# Worked problems on an antibody Fv against a DUF6894 domain-containing protein

The target is a DUF6894 domain-containing protein from Alphaproteobacteria; the sequence shown may be one domain of it. DUF marks a domain family whose function is not known. The binder is an antibody Fv, with a heavy chain (HC) and a light chain (LC).

Target sequence: MPKYFIDVAEGTHFIEDEVGTILPDRESGRQVALQSLSDMIKEDLPTGENQTFIATVRDEQGEESYCAKITLSARSSTPLA

Starting binder sequence: VH: DVQLQESGPGLVKPSQSLSLTCTVTGYSIKSLAYLNWIRQFPGNKLEWMGYIDLADQTEYNPSLKSRISITRDTSKNQFFLQLNSVTTEDTATYYCAIKYFGREYWGQGTLVTVSA VL: DIVLTQSPTIMSVSPGEKVTLTCSASSSVNSKHFYWYQQKPGSSPKVWIYSTSNLASGVPARFSGSGSGTSYSLTISSMEAEDAASYFCLQYRDNIYTFGGGTKLELK

This is the structural model for those sequences.
Amino acid sequence: MPKYFIDVAEGTHFIEDEVGTILPDRESGRQVALQSLSDMIKEDLPTGENQTFIATVRDEQGEESYCAKITLSARSSTPLA
Amino acid sequence: DVQLQESGPGLVKPSQSLSLTCTVTGYSIKSLAYLNWIRQFPGNKLEWMGYIDLADQTEYNPSLKSRISITRDTSKNQFFLQLNSVTTEDTATYYCAIKYFGREYWGQGTLVTVSA
Amino acid sequence: DIVLTQSPTIMSVSPGEKVTLTCSASSSVNSKHFYWYQQKPGSSPKVWIYSTSNLASGVPARFSGSGSGTSYSLTISSMEAEDAASYFCLQYRDNIYTFGGGTKLELK
């Protein structure tokens, strides 16, 4: 079974997956990447600011097979005192 | 917040097996993470023992490979260490740790003493 | 079979002095997967610097990291009392994590 690396970025902070995970196919890699983005947002919920979360799936040859991006864009409707 | 806690016997006799549990709260171990065991000897030297991932793939320190097993139970959100045929040289503080996208969460550690 | 060597085992430094901790590898390691950890008595180790030079969240700006190949260092520009701790290097290559032996940094 092939090995996939799930790299993540949160704002300007990029983290390369050093270990990698053996998964049966590219669809499994895609699902893991999307679940990982969901877990990141749940754990580290943005406090009403613009925020970008990116997950990228790489194979052992360094080829990207999938990239997912979640963007929060928010603003307050209440005037500041 | 993600929290880890080690549990298990603090005293093990030589030639027996050391078994520890890491209980994880605030993060599902079904998700991508590398679930690690690390130990710290008297004298403070650290040794990485091994990890298990979401697909139950394991990697072990070659020095331990013949006697170590790391497993998990996703229904309880726990992962486990078994170290067979222990000697007094295995006396250490044992930590569980999650590596998760450049983030790390460590347990508080549990001392295991191997003594006759 | 990579060995990380940290010397000296204990280093005593006066407040305000520059500190350089070194970690030497027995063969070349990947700087993207090179770490420094800080540990205070009674606590678990904490990742302090990742990917050779990136400070972990909450780490004071007086810390910096550098290195490549077989030679890596952690620098404190001006020693403060709270910096007294044990520091460990860590590398990952060929599916194996290896810790250095550690340097205990003491305030003089």

The site combines one face of a helix, from Val32 to Glu43, with nearby strand residues such as Ile6 and Glu10 and the loop from Glu16 to Ile22. Acidic side chains are plentiful: Glu10, Glu16, Asp17, Glu18, Asp39, Glu43 and Asp44. Between them lie smaller or greasier spots, including Val19, Thr21 and Val32.

Every structure and outcome below is computed, and no experiment has confirmed any of them. Residues are numbered sequentially along each chain. Each variant is compared with the reference, the best design so far, which at first is the starting design.

## HC Ser31Arg

Problem: HC Ser31 sits in CDR-H1. The starting design has no reliable predicted placement on the target, so the contacts of Ser31 cannot be read. What does the mutation to arginine do?

Solution: The variant is predicted to improve binding, and it becomes the reference. Arg31 now lies against the target's Gln35 and Asp39 and forms a salt bridge with Asp39. A likely reason is that a long, positive side chain suits an acidic helix better than a short, neutral one.

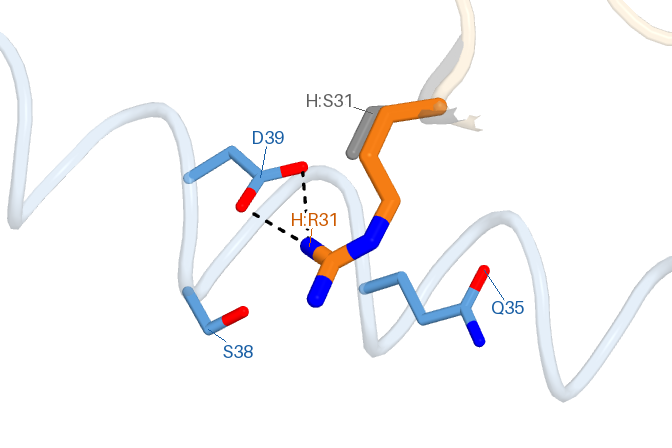
Close-up of HC Ser31Arg, with the old side chain in gray, the new one in orange, and target residues Gln35, Ser38 and Asp39 in blue. The close-ups each come from a single predicted structure, whose polar contacts are dashed; the text counts only contacts that most of the models share.

## HC Leu54Phe

Problem: In CDR-H2, HC Leu54 makes nonpolar contact with the target's Thr21 and Val32. Phenylalanine is also nonpolar, but larger and aromatic. Does the site accept it?

Solution: The modelled interface deteriorates sharply, and the reference stands. The variant has no dependable placement, so there are no new contacts to read. Phe54 may simply be too bulky here, though the model cannot show this directly.

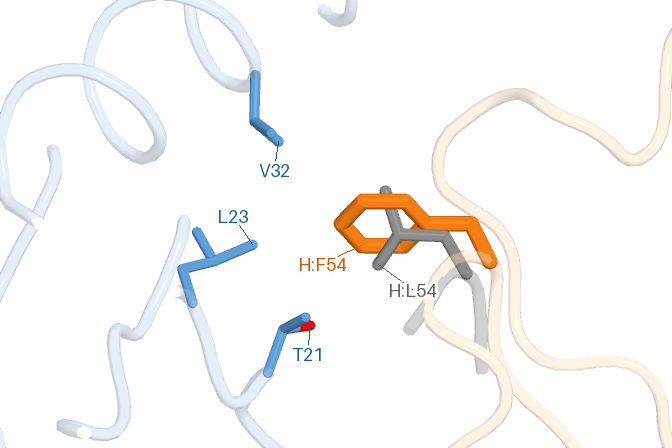
Close-up of HC Leu54Phe, with target residues Thr21, Leu23 and Val32.

## LC His33Asn

Problem: LC His33, in CDR-L1, hydrogen-bonds to the target's Glu16 and rests against Glu18. Asparagine is polar too, but smaller. Can it take over?

Solution: Predicted affinity is much lower, and the mutation is dropped. Again the model gives no trustworthy placement. Asparagine lacks the aromatic ring and size of histidine, which may leave both glutamates poorly engaged.

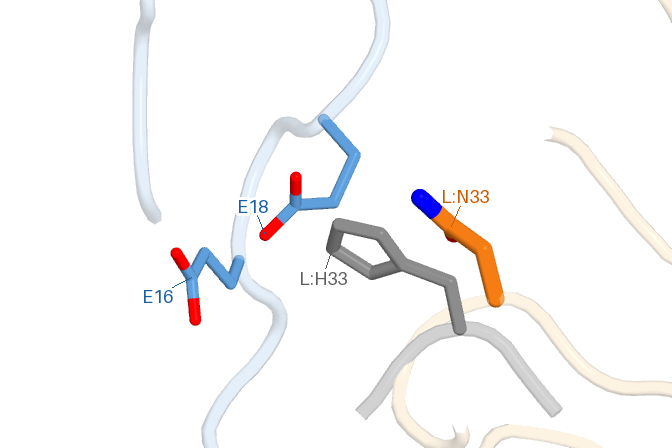
Close-up of LC His33Asn, with target residues Glu16 and Glu18.

## LC Tyr35Glu

Problem: LC Tyr35, also in CDR-L1, both hydrogen-bonds to and packs against the target's Glu18. What follows when glutamate replaces it?

Solution: This variant ranks far lower than the reference, which is kept. No firm placement emerges, so the contacts of Glu35 are unknown. Setting a negative side chain near the negative Glu18 would be expected to cause repulsion, and the aromatic surface is lost as well.

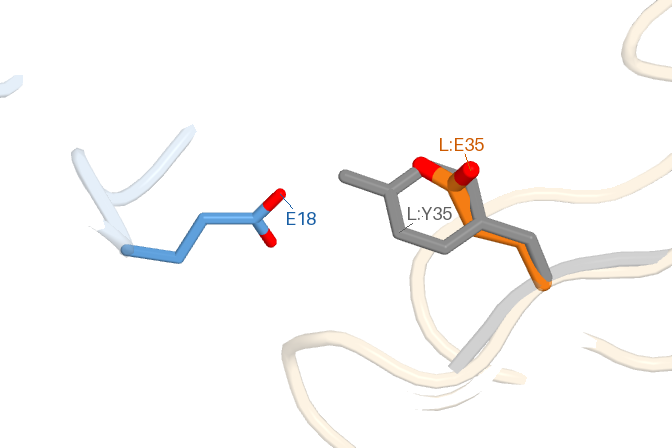
Close-up of LC Tyr35Glu, the variant laid onto the earlier design's pose, with target residue Glu18.

## HC Tyr100Arg

Problem: HC Tyr100, in CDR-H3, hydrogen-bonds to the target's Glu43 and packs on it. How does arginine compare?

Solution: There is a predicted gain, and Tyr100Arg joins Ser31Arg in the reference. Arg100 forms a salt bridge with Glu43. Nearby, HC Arg103 gains contact with Met40, including a hydrogen bond to its backbone, while Arg31 loses its packing on Asp39. Opposite charges at Glu43 probably help, though the shift at Arg103 may contribute.

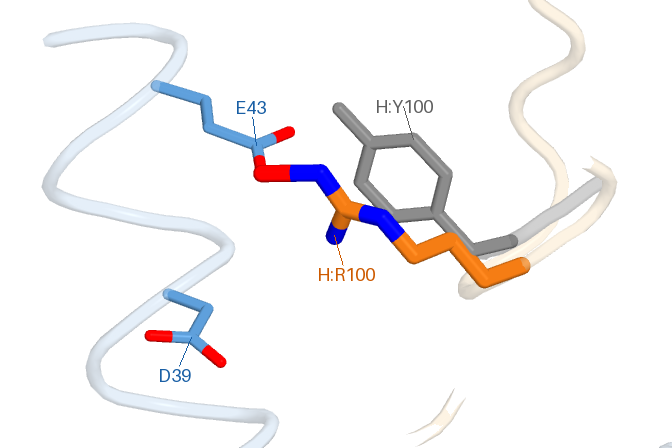
Close-up of HC Tyr100Arg, with target residues Asp39 and Glu43.

## HC Arg103Val

Problem: HC Arg103, in CDR-H3, forms salt bridges with the target's Glu10, Glu43 and Asp44, and reaches Met40 through packing and a hydrogen bond to its backbone. Valine is short and uncharged. What is the effect?

Solution: The mutation is predicted to impair binding and is not kept. Val103 has no lasting contact with the target, and some packing by HC Arg31, Tyr34 and Phe101 disappears too. The likely cost is the loss of positive charge among three acids.

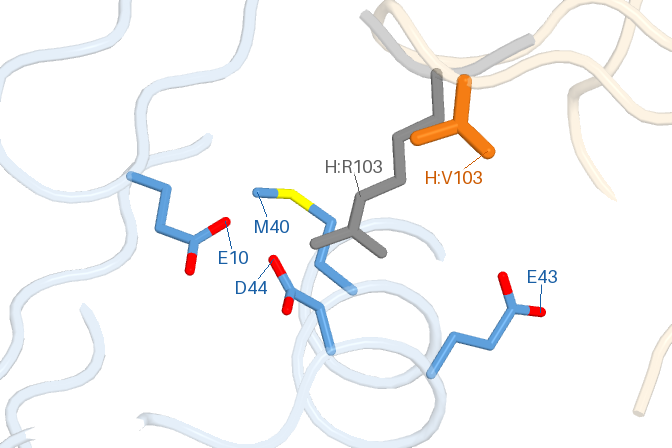
Close-up of HC Arg103Val, with target residues Glu10, Met40, Glu43 and Asp44.

## HC Arg103Gly

Problem: The same arginine, with the same contacts to Glu10, Met40, Glu43 and Asp44, is now replaced by glycine, which has no side chain. Does the interface adjust?

Solution: Only in part: the variant ranks lower, and the reference is unchanged. Gly103 makes no stable contact. Arg31 regains packing on Asp39 and Leu54 regains packing on Val32, but Tyr34 loses its packing on Gly20. The small gains apparently do not replace the missing charge.

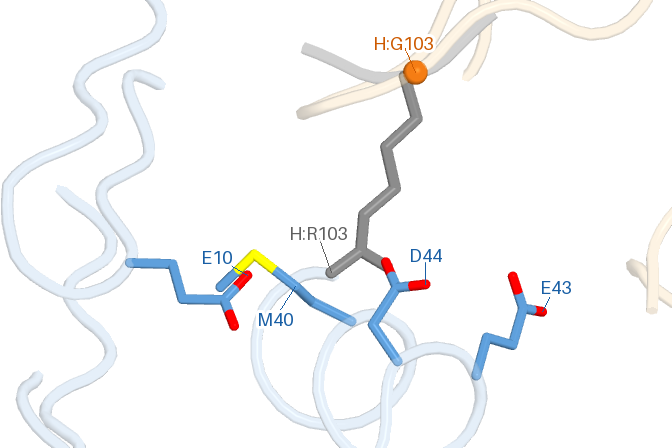
Close-up of HC Arg103Gly, with target residues Glu10, Met40, Glu43 and Asp44.

## HC Tyr34His

Problem: HC Tyr34, in CDR-H1, hydrogen-bonds to the target's Asp17 and Thr21 and to the backbone of Gly20, and packs on Asp17, Val19 and Gly20. Histidine is a smaller aromatic. What changes?

Solution: Predicted affinity is about the same, so the reference is retained. His34 keeps the packing on Val19 and the hydrogen bond to the Gly20 backbone, but loses the rest. New packing by HC Leu32 on Thr21 and Phe101 on Glu43 may compensate.

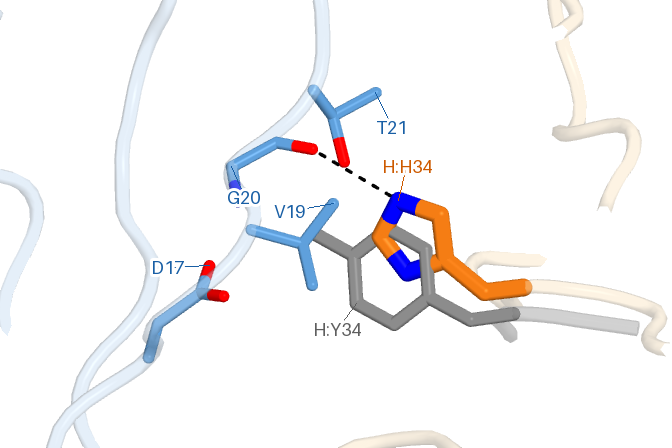
Close-up of HC Tyr34His, with target residues Asp17, Val19, Gly20 and Thr21.

## HC Arg103Tyr

Problem: Arg103 still holds its salt bridges to Glu10, Glu43 and Asp44 and its contacts with Met40. Tyrosine is large and can hydrogen-bond, but is neutral. Is that enough?

Solution: Not by this prediction: the modelled interface deteriorates, and arginine stays. Tyr103 hydrogen-bonds to Glu10 and Asp44 and packs on Asp44, yet its contacts with Glu43 and Met40 are gone. Size and polarity seem not to substitute for positive charge.

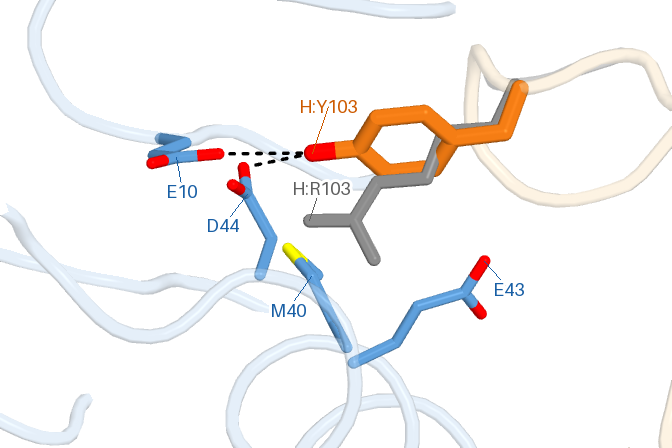
Close-up of HC Arg103Tyr, with target residues Glu10, Met40, Glu43 and Asp44.

## HC Arg31Tyr

Problem: Arg31 bridges to the target's Asp39, packs on Gln35 and hydrogen-bonds to the Gln35 backbone. What does tyrosine preserve?

Solution: Little, and there is a large predicted loss; Arg31 remains in the reference. Tyr31 packs on Gln35 only. HC Arg100 picks up a salt bridge with Asp39, but Arg103 loses its contacts with Met40. Removing a positive charge may upset how the neighbouring arginines share the acids.

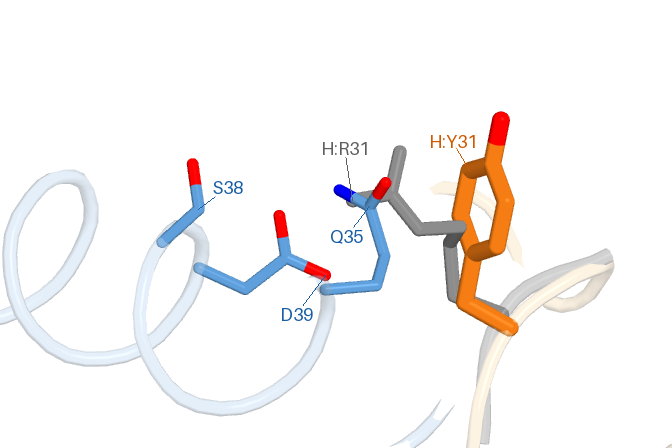
Close-up of HC Arg31Tyr, with target residues Gln35, Ser38 and Asp39.

## HC Tyr34Arg

Problem: Tyr34 again starts with its hydrogen bonds to Asp17, Thr21 and the Gly20 backbone, and its packing along Asp17, Val19 and Gly20. Arginine would bring positive charge near Asp17. Does that pay here?

Solution: The variant is predicted to bind far worse, and it is set aside. The model finds no dependable placement, so the contacts do not explain the result. One possibility is that this spot needs an aromatic side chain more than a charge.

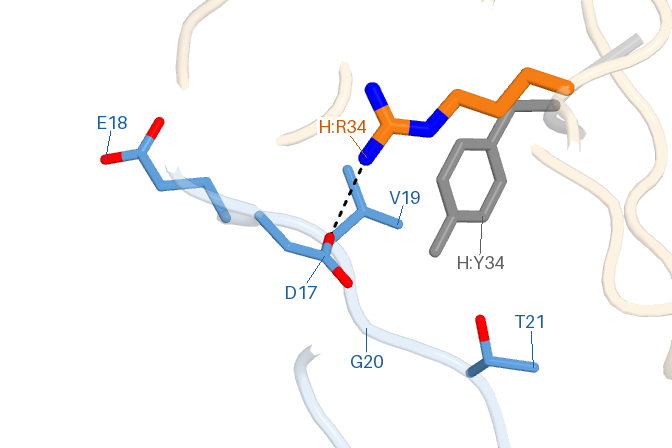
Close-up of HC Tyr34Arg, with target residues Asp17, Glu18, Val19, Gly20 and Thr21.

## HC Leu32Phe

Problem: HC Leu32, in CDR-H1, packs on the target's Ile6 and Val32. How does the larger, aromatic phenylalanine fare?

Solution: It ranks higher, and Leu32Phe enters the reference. Phe32 keeps both contacts and adds packing on Thr21. The extra nonpolar surface probably accounts for the gain.

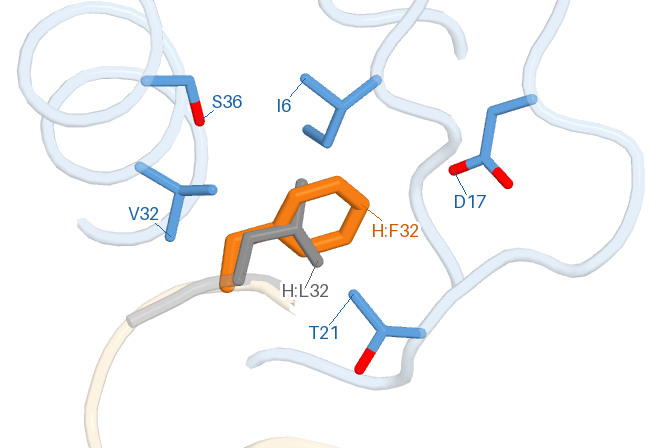
Close-up of HC Leu32Phe, with target residues Ile6, Asp17, Thr21, Val32 and Ser36.

## HC Asp53Asn

Problem: HC Asp53, in CDR-H2, hydrogen-bonds to the target's Thr21. Asparagine is similar in size but uncharged. Does the difference matter?

Solution: Hardly: predicted binding is essentially level, and Asp53 is kept. Asn53 only grazes Thr21, and Phe32 and Leu54 lose their packing there, while Tyr34 gains a hydrogen bond to it. That new bond may offset the losses.

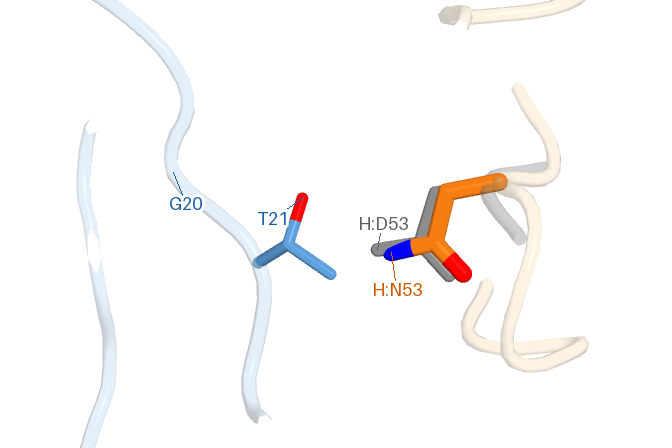
Close-up of HC Asp53Asn, with target residues Gly20 and Thr21.

## HC Arg100Leu

Problem: Arg100 forms a salt bridge with the target's Glu43. What if a nonpolar leucine takes its place?

Solution: The interface is predicted to weaken, and Arg100 stays. Leu100 finds no steady partner, and Arg103 loses its salt bridge with Glu43 and its contacts with Met40. LC Tyr50 gains a hydrogen bond to His13, apparently too little to make up for the lost charge pairing.

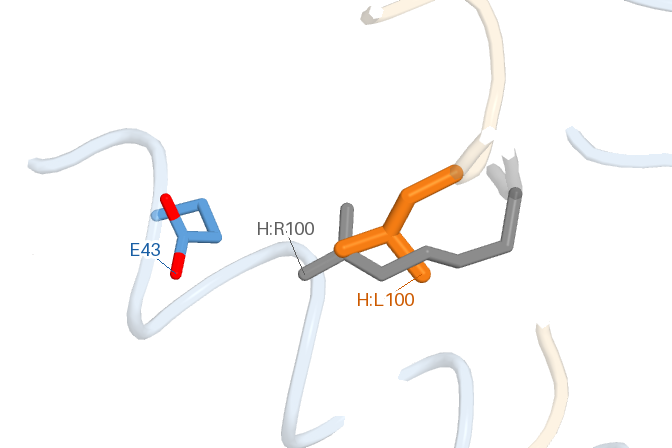
Close-up of HC Arg100Leu, with target residue Glu43.

## HC Tyr34Thr

Problem: In the current reference, Tyr34 hydrogen-bonds to Asp17 and the Gly20 backbone and packs on Asp17, Val19 and Gly20. Threonine is small and not aromatic. What remains?

Solution: Only packing on Val19, and the variant ranks lower, so it is rejected. Contacts from Phe32 and Asp53 to Thr21, and from Arg103 to the Met40 backbone, also vanish. Threonine is probably too small to cover this stretch of loop.

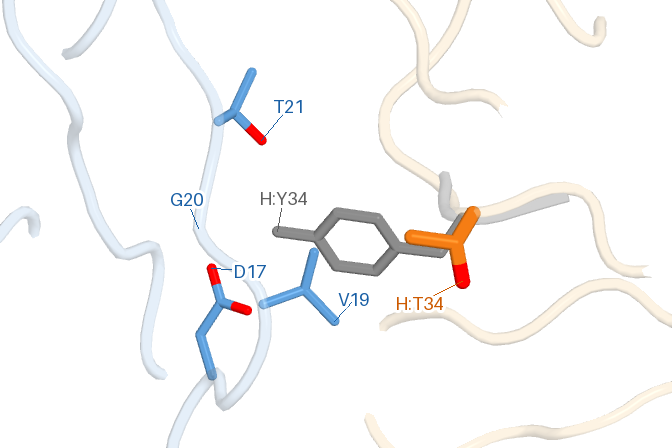
Close-up of HC Tyr34Thr, with target residues Asp17, Val19, Gly20 and Thr21.

## The overall best

The best design carries HC Ser31Arg + Leu32Phe + Tyr100Arg, and its predicted binding is far better than that of the start.

Final binder sequence: VH: DVQLQESGPGLVKPSQSLSLTCTVTGYSIKRFAYLNWIRQFPGNKLEWMGYIDLADQTEYNPSLKSRISITRDTSKNQFFLQLNSVTTEDTATYYCAIKRFGREYWGQGTLVTVSA VL: DIVLTQSPTIMSVSPGEKVTLTCSASSSVNSKHFYWYQQKPGSSPKVWIYSTSNLASGVPARFSGSGSGTSYSLTISSMEAEDAASYFCLQYRDNIYTFGGGTKLELK

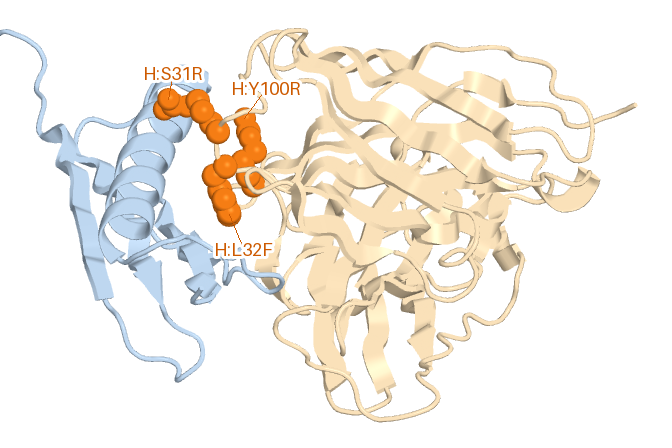
The whole final complex, with the target in pale blue, the binder in pale orange, and the side chains that differ from the start as orange spheres.

## What this target wants from a binder

The predictions favor positive charge facing the acidic helix and its neighbours. HC Arg31 pairs with Asp39, Arg100 with Glu43, and Arg103 with Glu10 and Glu43. At position 103, valine, glycine and tyrosine all rank lower; at 100, arginine outranks both tyrosine and leucine; at 31, it outranks serine and tyrosine.

Charge is not a universal remedy. At HC 34, beside the loop, the predictions favor an aromatic side chain: tyrosine and histidine rank about equally, threonine lower and arginine far lower.

Nonpolar contacts need the right size. HC 32 gains from phenylalanine over leucine, whereas Leu54 does not tolerate the same enlargement. HC 53 appears lenient between aspartate and asparagine.

On the light chain, His33 and Tyr35 meet Glu16 and Glu18. Each was tested only once, but the predictions favor keeping both, and avoiding a smaller side chain at 33 or a negative one at 35.